Student: The site on this target, a thiamine diphosphokinase from Chloroflexota, includes a tryptophan, on a helix it shares with small hydrophobic residues and an arginine. What does a minibinder need here?

The target is: MRAVIIANGQEPDAEPGRSEVRPGDWIVAADGGAVRALAWGLEPDLVIGDMDSLPPAVRARLEAQGCRFLRHPRRKDETDLELALRHVVEQGAREVVILGAWGGRLDHALANVLLLSLPILAGVRVRFVTGAEEAALVRGGETLRLAGRPGDLVSLLPLGGDAQGVTTEGLAWALRDERLRFGFSRGVSNEMTAPTAHVTVGAGFLLVVHQRG

The starting binder is: MKSQALLDVEAALAEFGRRFLAEYDEAEERGVDPDPEFIAAALARIDYLRGLRRQLRREERRDRRRQ

Backbone model:
Amino acid sequence: MRAVIIANGQEPDAEPGRSEVRPGDWIVAADGGAVRALAWGLEPDLVIGDMDSLPPAVRARLEAQGCRFLRHPRRKDETDLELALRHVVEQGAREVVILGAWGGRLDHALANVLLLSLPILAGVRVRFVTGAEEAALVRGGETLRLAGRPGDLVSLLPLGGDAQGVTTEGLAWALRDERLRFGFSRGVSNEMTAPTAHVTVGAGFLLVVHQRG
Amino acid sequence: MKSQALLDVEAALAEFGRRFLAEYDEAEERGVDPDPEFIAAALARIDYLRGLRRQLRREERRDRRRQ
């Protein structure tokens, strides 16, 4: 099952769902992301969060479309994005695309990126998409395949510690079983040399940021 | 090849959606509830533009079949 989660962040594309949503995708909005979904011409199947912040016209429209609601208290330990992410994975999602995950505030963007390290996401393909940027986390023992174009920028950023055993294919600055140290910029602004690239991590977490075009 | 009318409608939809969300976000940042009539009108405008886009796409497909 593939899920698309719509968060409440900024998005430079006016209709990001045109390129990222496929027929049969499960569309889930994290609270205020429901307003963004409607503005983007998407019809969420589920809204998760505190529903009291939704404008009445938005709520009425979602109800008329048959959207389900999963209410969580406004004061809680988890963000609505974290709750949505846990929910879709618990319901069997094995591929997750997150739209509208950042914009305007650095603290929200960083918190959302760190969610990629949640243990429940091991073995689940999760990526953020905002405009021409995509971000995904590669865990030890995993390989990430990138599809793009020669010249696309690819940054490799250790998360939470060093990334060991980093091996790349299809990038201009090839890495072969190397360590990327946490807190150093060595992996920033690598570049695709072919329509496909691969990033393998032996141990640790590596955030891969792919900037198209 | 898309017609100029279809391109214009797609651009209008993109621009209006962006402006609507910008105003909605600004109201939320200030802690002010957006005007309910503004929200309803904005969603109705988006629906109108999407409907026009669908109509233009149907007409374009019909014209191609006649060639």

Tutor: The binder meets that surface with two helices, and we can follow its mutations, comparing each trial with the parent, the best design so far. All structures and outcomes here are a model's predictions, and real binding may differ.

Student: What does D47->T do?

Tutor: D47, on the binder's second helix, forms a salt bridge with target R61. The mutant ranks about level with the parent, which stays. Threonine hydrogen-bonds to the same arginine and rests against it, perhaps replacing what the charge provides.

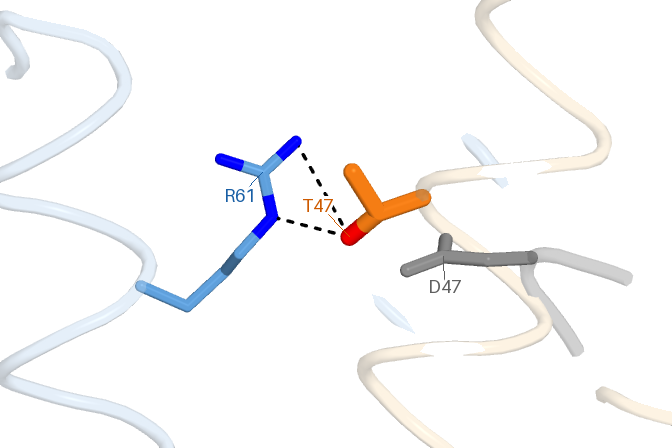
D47->T beside target R61, with the old side chain gray, the new one orange and the target blue. The close-ups each come from a single predicted structure, whose polar contacts are dashed; some don't hold up in repeat predictions, and the text doesn't count them.

Student: And A14->L with Y24->F, on the first helix?

Tutor: Binder A14 grazes the target's own A14, while Y24 lies against target V35 and P55. The pair ranks lower, and the model cannot place the binder reliably. Either the added bulk or the missing hydroxyl could be responsible.

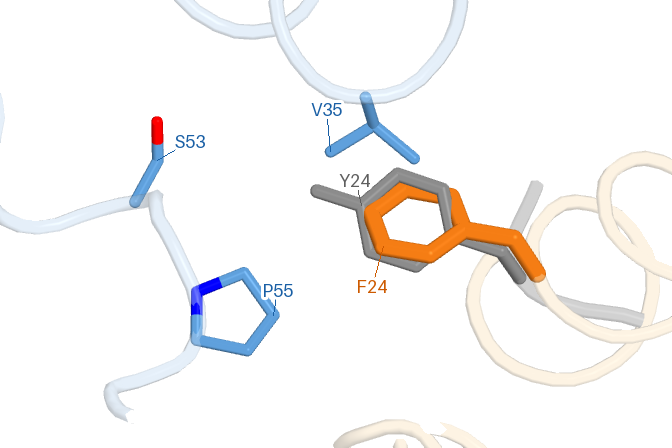
Y24->F with target V35, S53 and P55.

Student: What about D33->E and A42->F?

Tutor: Neither loop residue D33 nor A42, on the second helix, holds a steady contact. Together the mutations are expected to enhance affinity, and this becomes the parent. E33 stays clear of the target, but F42 covers target L38 and A39. A ring burying hydrophobic surface is the likely gain, though it isn't tested alone.

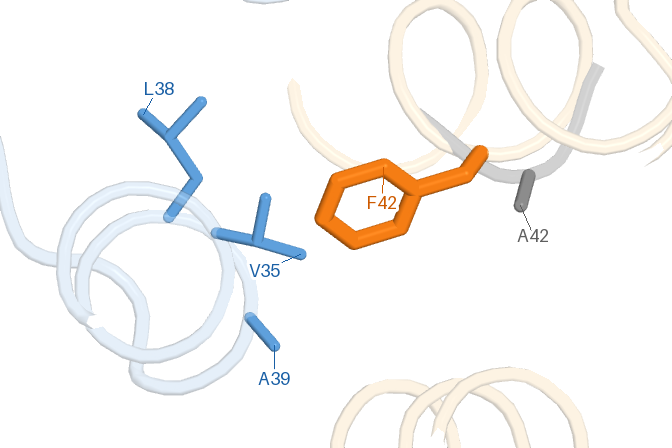
A42->F with target V35, L38 and A39.

Student: How do E10->D, E29->Q and L43->Y fare?

Tutor: On the first helix, E10 brushes target R18 and E29 brushes target Q10; on the second, L43 nestles against target A57, V58 and R61. This is a far poorer predicted binder, with no dependable placement. Tyrosine may crowd the leucine's niche, but the other mutations could contribute.

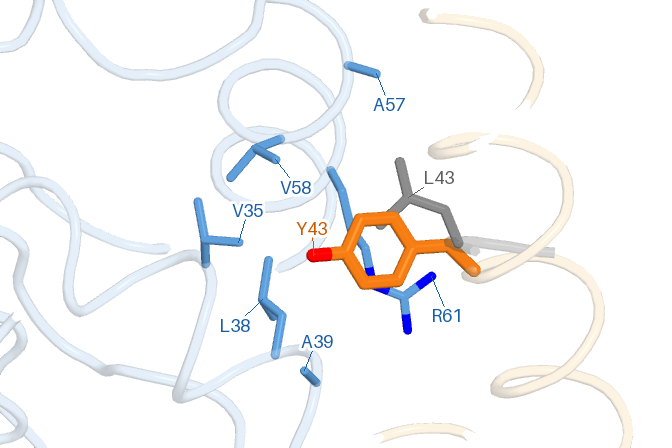
L43->Y with target residues including A57, V58 and R61.

Student: And L21->V with L49->F?

Tutor: L21 leans from the first helix onto target R36 and A39, whereas L49, on the second, has no lasting contact. The design ranks far lower and its position becomes uncertain. Suspicion falls on shortening the interface leucine, although this trial cannot separate the two.

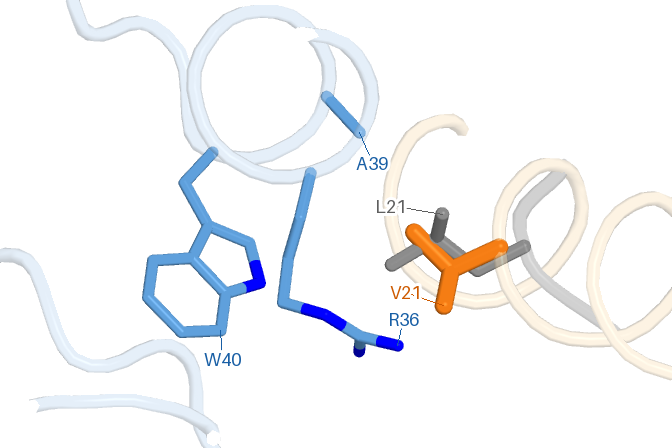
L21->V with target R36, A39 and W40.

Student: What happens with I39->Q?

Tutor: I39, on the second helix, sits against target P55. The mutation is expected to reduce affinity. Glutamine only skims target P55, A57 and V58, and binder F42 loses its hold on target L38 and A39. A polar amide probably suits this hydrophobic patch poorly.

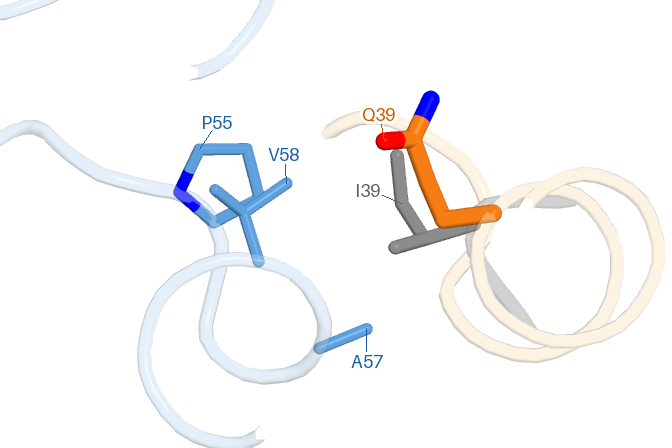
I39->Q with target P55, A57 and V58.

Student: And R61->A, at the binder's own R61?

Tutor: That second-helix arginine has no steady partner on the target. Predicted affinity is essentially unchanged, so the parent stays. Alanine makes no contact either, which fits a position outside the interface.

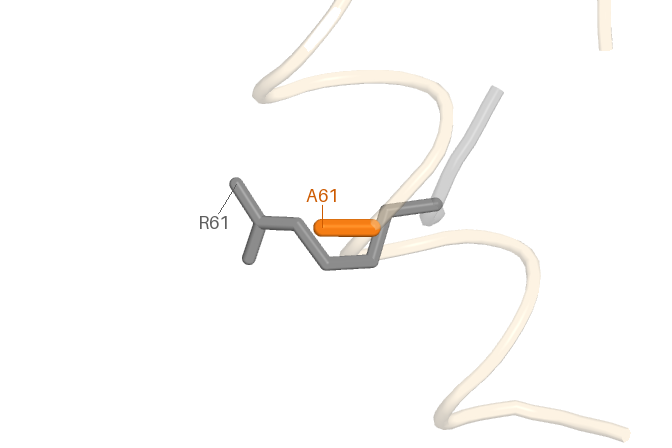
Binder R61->A, with no target residue near enough to draw.

Student: What about D25->R, I46->A and Q55->R?

Tutor: D25, on the first helix, touches target Q10 and forms a salt bridge with target R36. On the second, I46 grazes target L38 and R61, and Q55 is free. The result is a poorer predicted binder. R25 hydrogen-bonds to the backbone of target G9 but brings positive charge near target R36, while A46 and R55 hold no contact. Repulsion is a plausible cause, as is the lost bulk at 46.

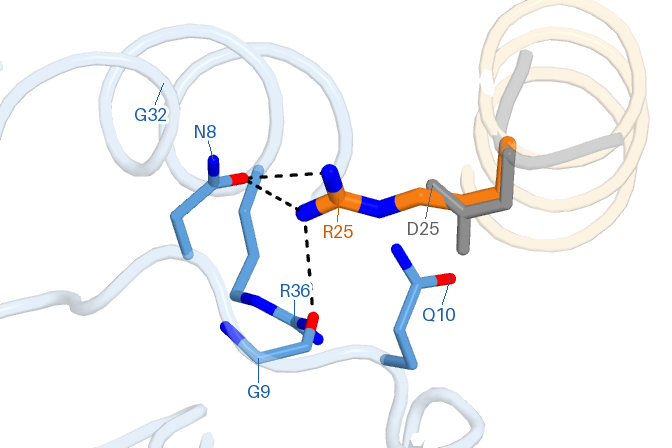
D25->R with target residues including G9, Q10 and R36.

Student: And Y24->I with R53->S?

Tutor: Y24 spans target V35 and P55, and R53, on the second helix, lightly meets target G41. This combination ranks lower. Isoleucine keeps the valine contact but loses the proline, and serine falls out of reach. Either shortening might explain it.

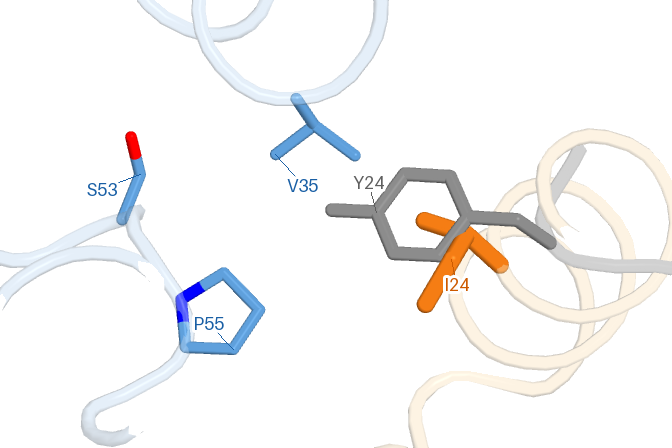
Y24->I with target V35, S53 and P55.

Student: What do L49->F and R54->E do?

Tutor: Both sit on the second helix without steady target contacts. The design ranks higher and becomes the parent. Neither new side chain engages the target, so direct contacts don't explain the gain. Elsewhere, binder L13 now meets target G41, and binder D47 lies against target R61.

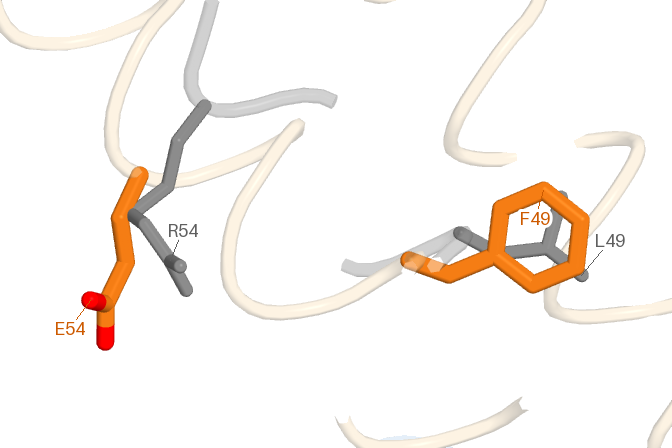
L49->F and R54->E, with no target residue near enough to draw.

Student: How about L13->K and R50->S?

Tutor: L13 has that contact with target G41, from the first helix. R50, on the second, forms a salt bridge with target E43 but lies near the positive target R61. The ranking hardly moves, and the parent is kept. Both positions lose their contacts, which suggests these are dispensable, or that relieving repulsion offsets their loss.

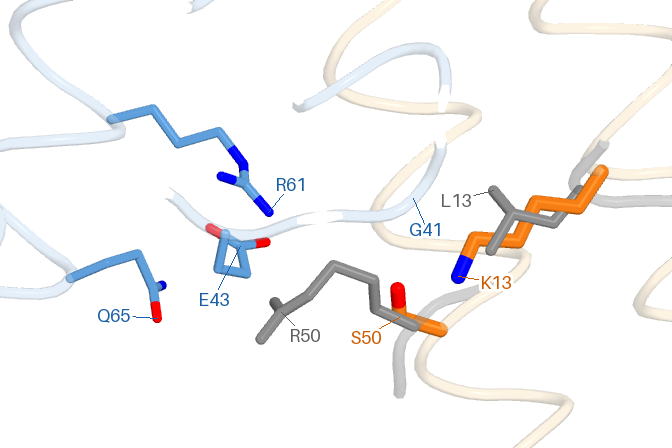
R50->S and L13->K with target G41, E43, R61 and Q65.

Student: And F42->I with R50->T?

Tutor: F42 covers target L38 and A39, and R50 pairs with target E43. These mutations are expected to reduce affinity greatly. I42 makes no steady contact, and T50 just brushes target G41. Since serine at 50 is tolerated in the previous trial, losing the ring is the likelier cause.

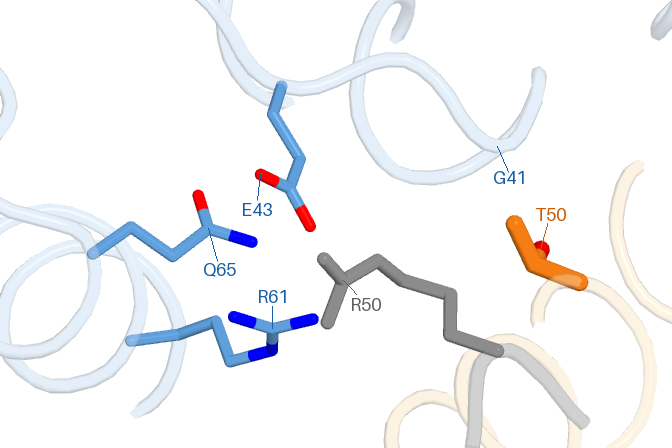
R50->T with target G41, E43, R61 and Q65.

Student: What does L21->V do alone?

Tutor: L21 still rests on target R36 and A39. The mutant is a much poorer predicted binder, which the model cannot position with confidence. This mutation is therefore sufficient by itself, perhaps because valine is too short and, branching next to the backbone, less suited to a helix.

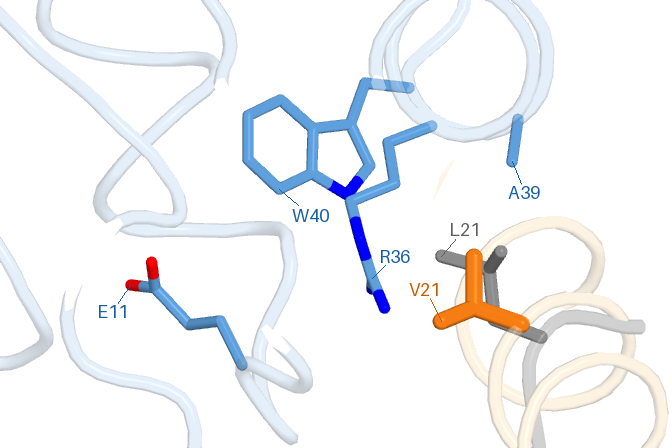
L21->V with target E11, R36, A39 and W40.

Student: And I46->V?

Tutor: I46 only grazes target L38, A39 and R61. Valine here is expected to enhance affinity, and it is carried forward. V46 settles properly against target L38, so removing one carbon may allow a closer fit. The earlier alanine, which makes no contact, may simply be too small.

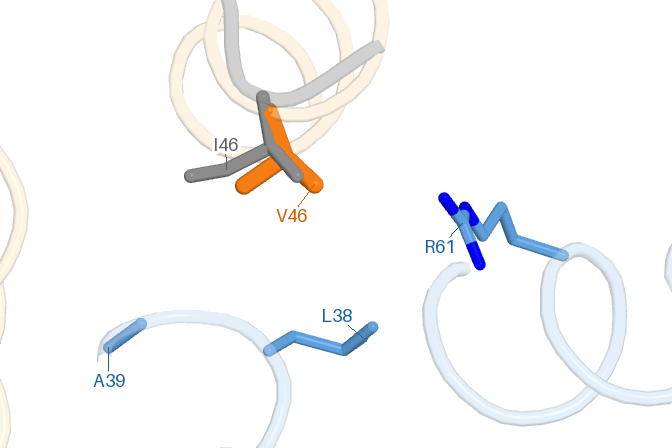
I46->V with target L38, A39 and R61.

Student: What about L21->G?

Tutor: This removes the side chain lying on target R36 and A39. The design ranks far lower, without a trustworthy bound arrangement. Like valine, glycine lacks leucine's reach, and it probably loosens the helix too.

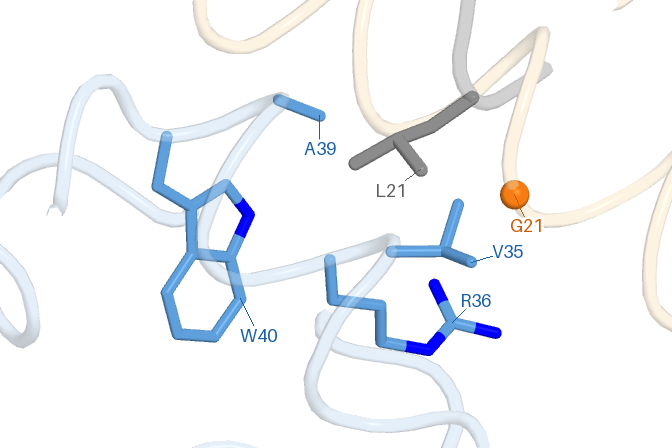
L21->G with target V35, R36, A39 and W40.

Student: And E28->Q, G51->V and R61->A?

Tutor: E28, on the first helix, skims target N8 and Q10; binder G51 and R61, on the second, have no steady contacts. The result is a better predicted binder and becomes the parent. None of the new side chains holds the target, although binder F42 now reaches target V35. Replacing a helical glycine may steady the fold, but no mutation can be singled out, and R61->A alone is neutral in the earlier trial.

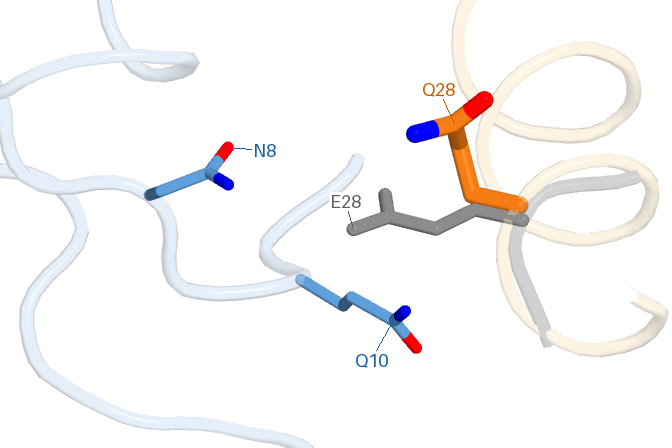
E28->Q with target N8 and Q10.

Student: Which design is best overall?

Tutor: That one, which ranks far higher than the start and has a confidently predicted interface. It carries D33->E, A42->F, I46->V, L49->F, R54->E, E28->Q, G51->V and R61->A.

Its sequence is: MKSQALLDVEAALAEFGRRFLAEYDEAQERGVEPDPEFIAAFLARVDYFRVLREQLRREEARDRRRQ

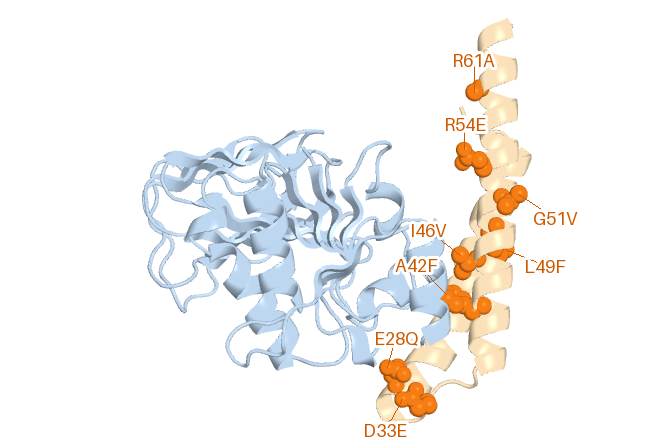
The final complex, with the target pale blue, the binder pale orange and side chains that differ from the start as orange spheres.

Student: So what does this target want from a binder?

Tutor: The predictions favor hydrophobic side chains fitted to the helix running from target V35 to W40. The clearest cases are leucine at binder 21, against target R36, A39 and W40, and valine at 46, against target L38. Trials with several mutations also support phenylalanine at 42 and tyrosine at 24. Beside that helix, binder I39 meets target P55, and L43 meets target A57, V58 and R61.

Around the edge, binder D25 and D47 pair with target R36 and R61, though threonine also serves at 47, and the salt bridge from binder R50 looks optional. The predictions argue against shrinking 21 or putting glutamine at 39 and, less firmly, against losing the ring at 42, enlarging 43 or facing target R36 with a positive charge.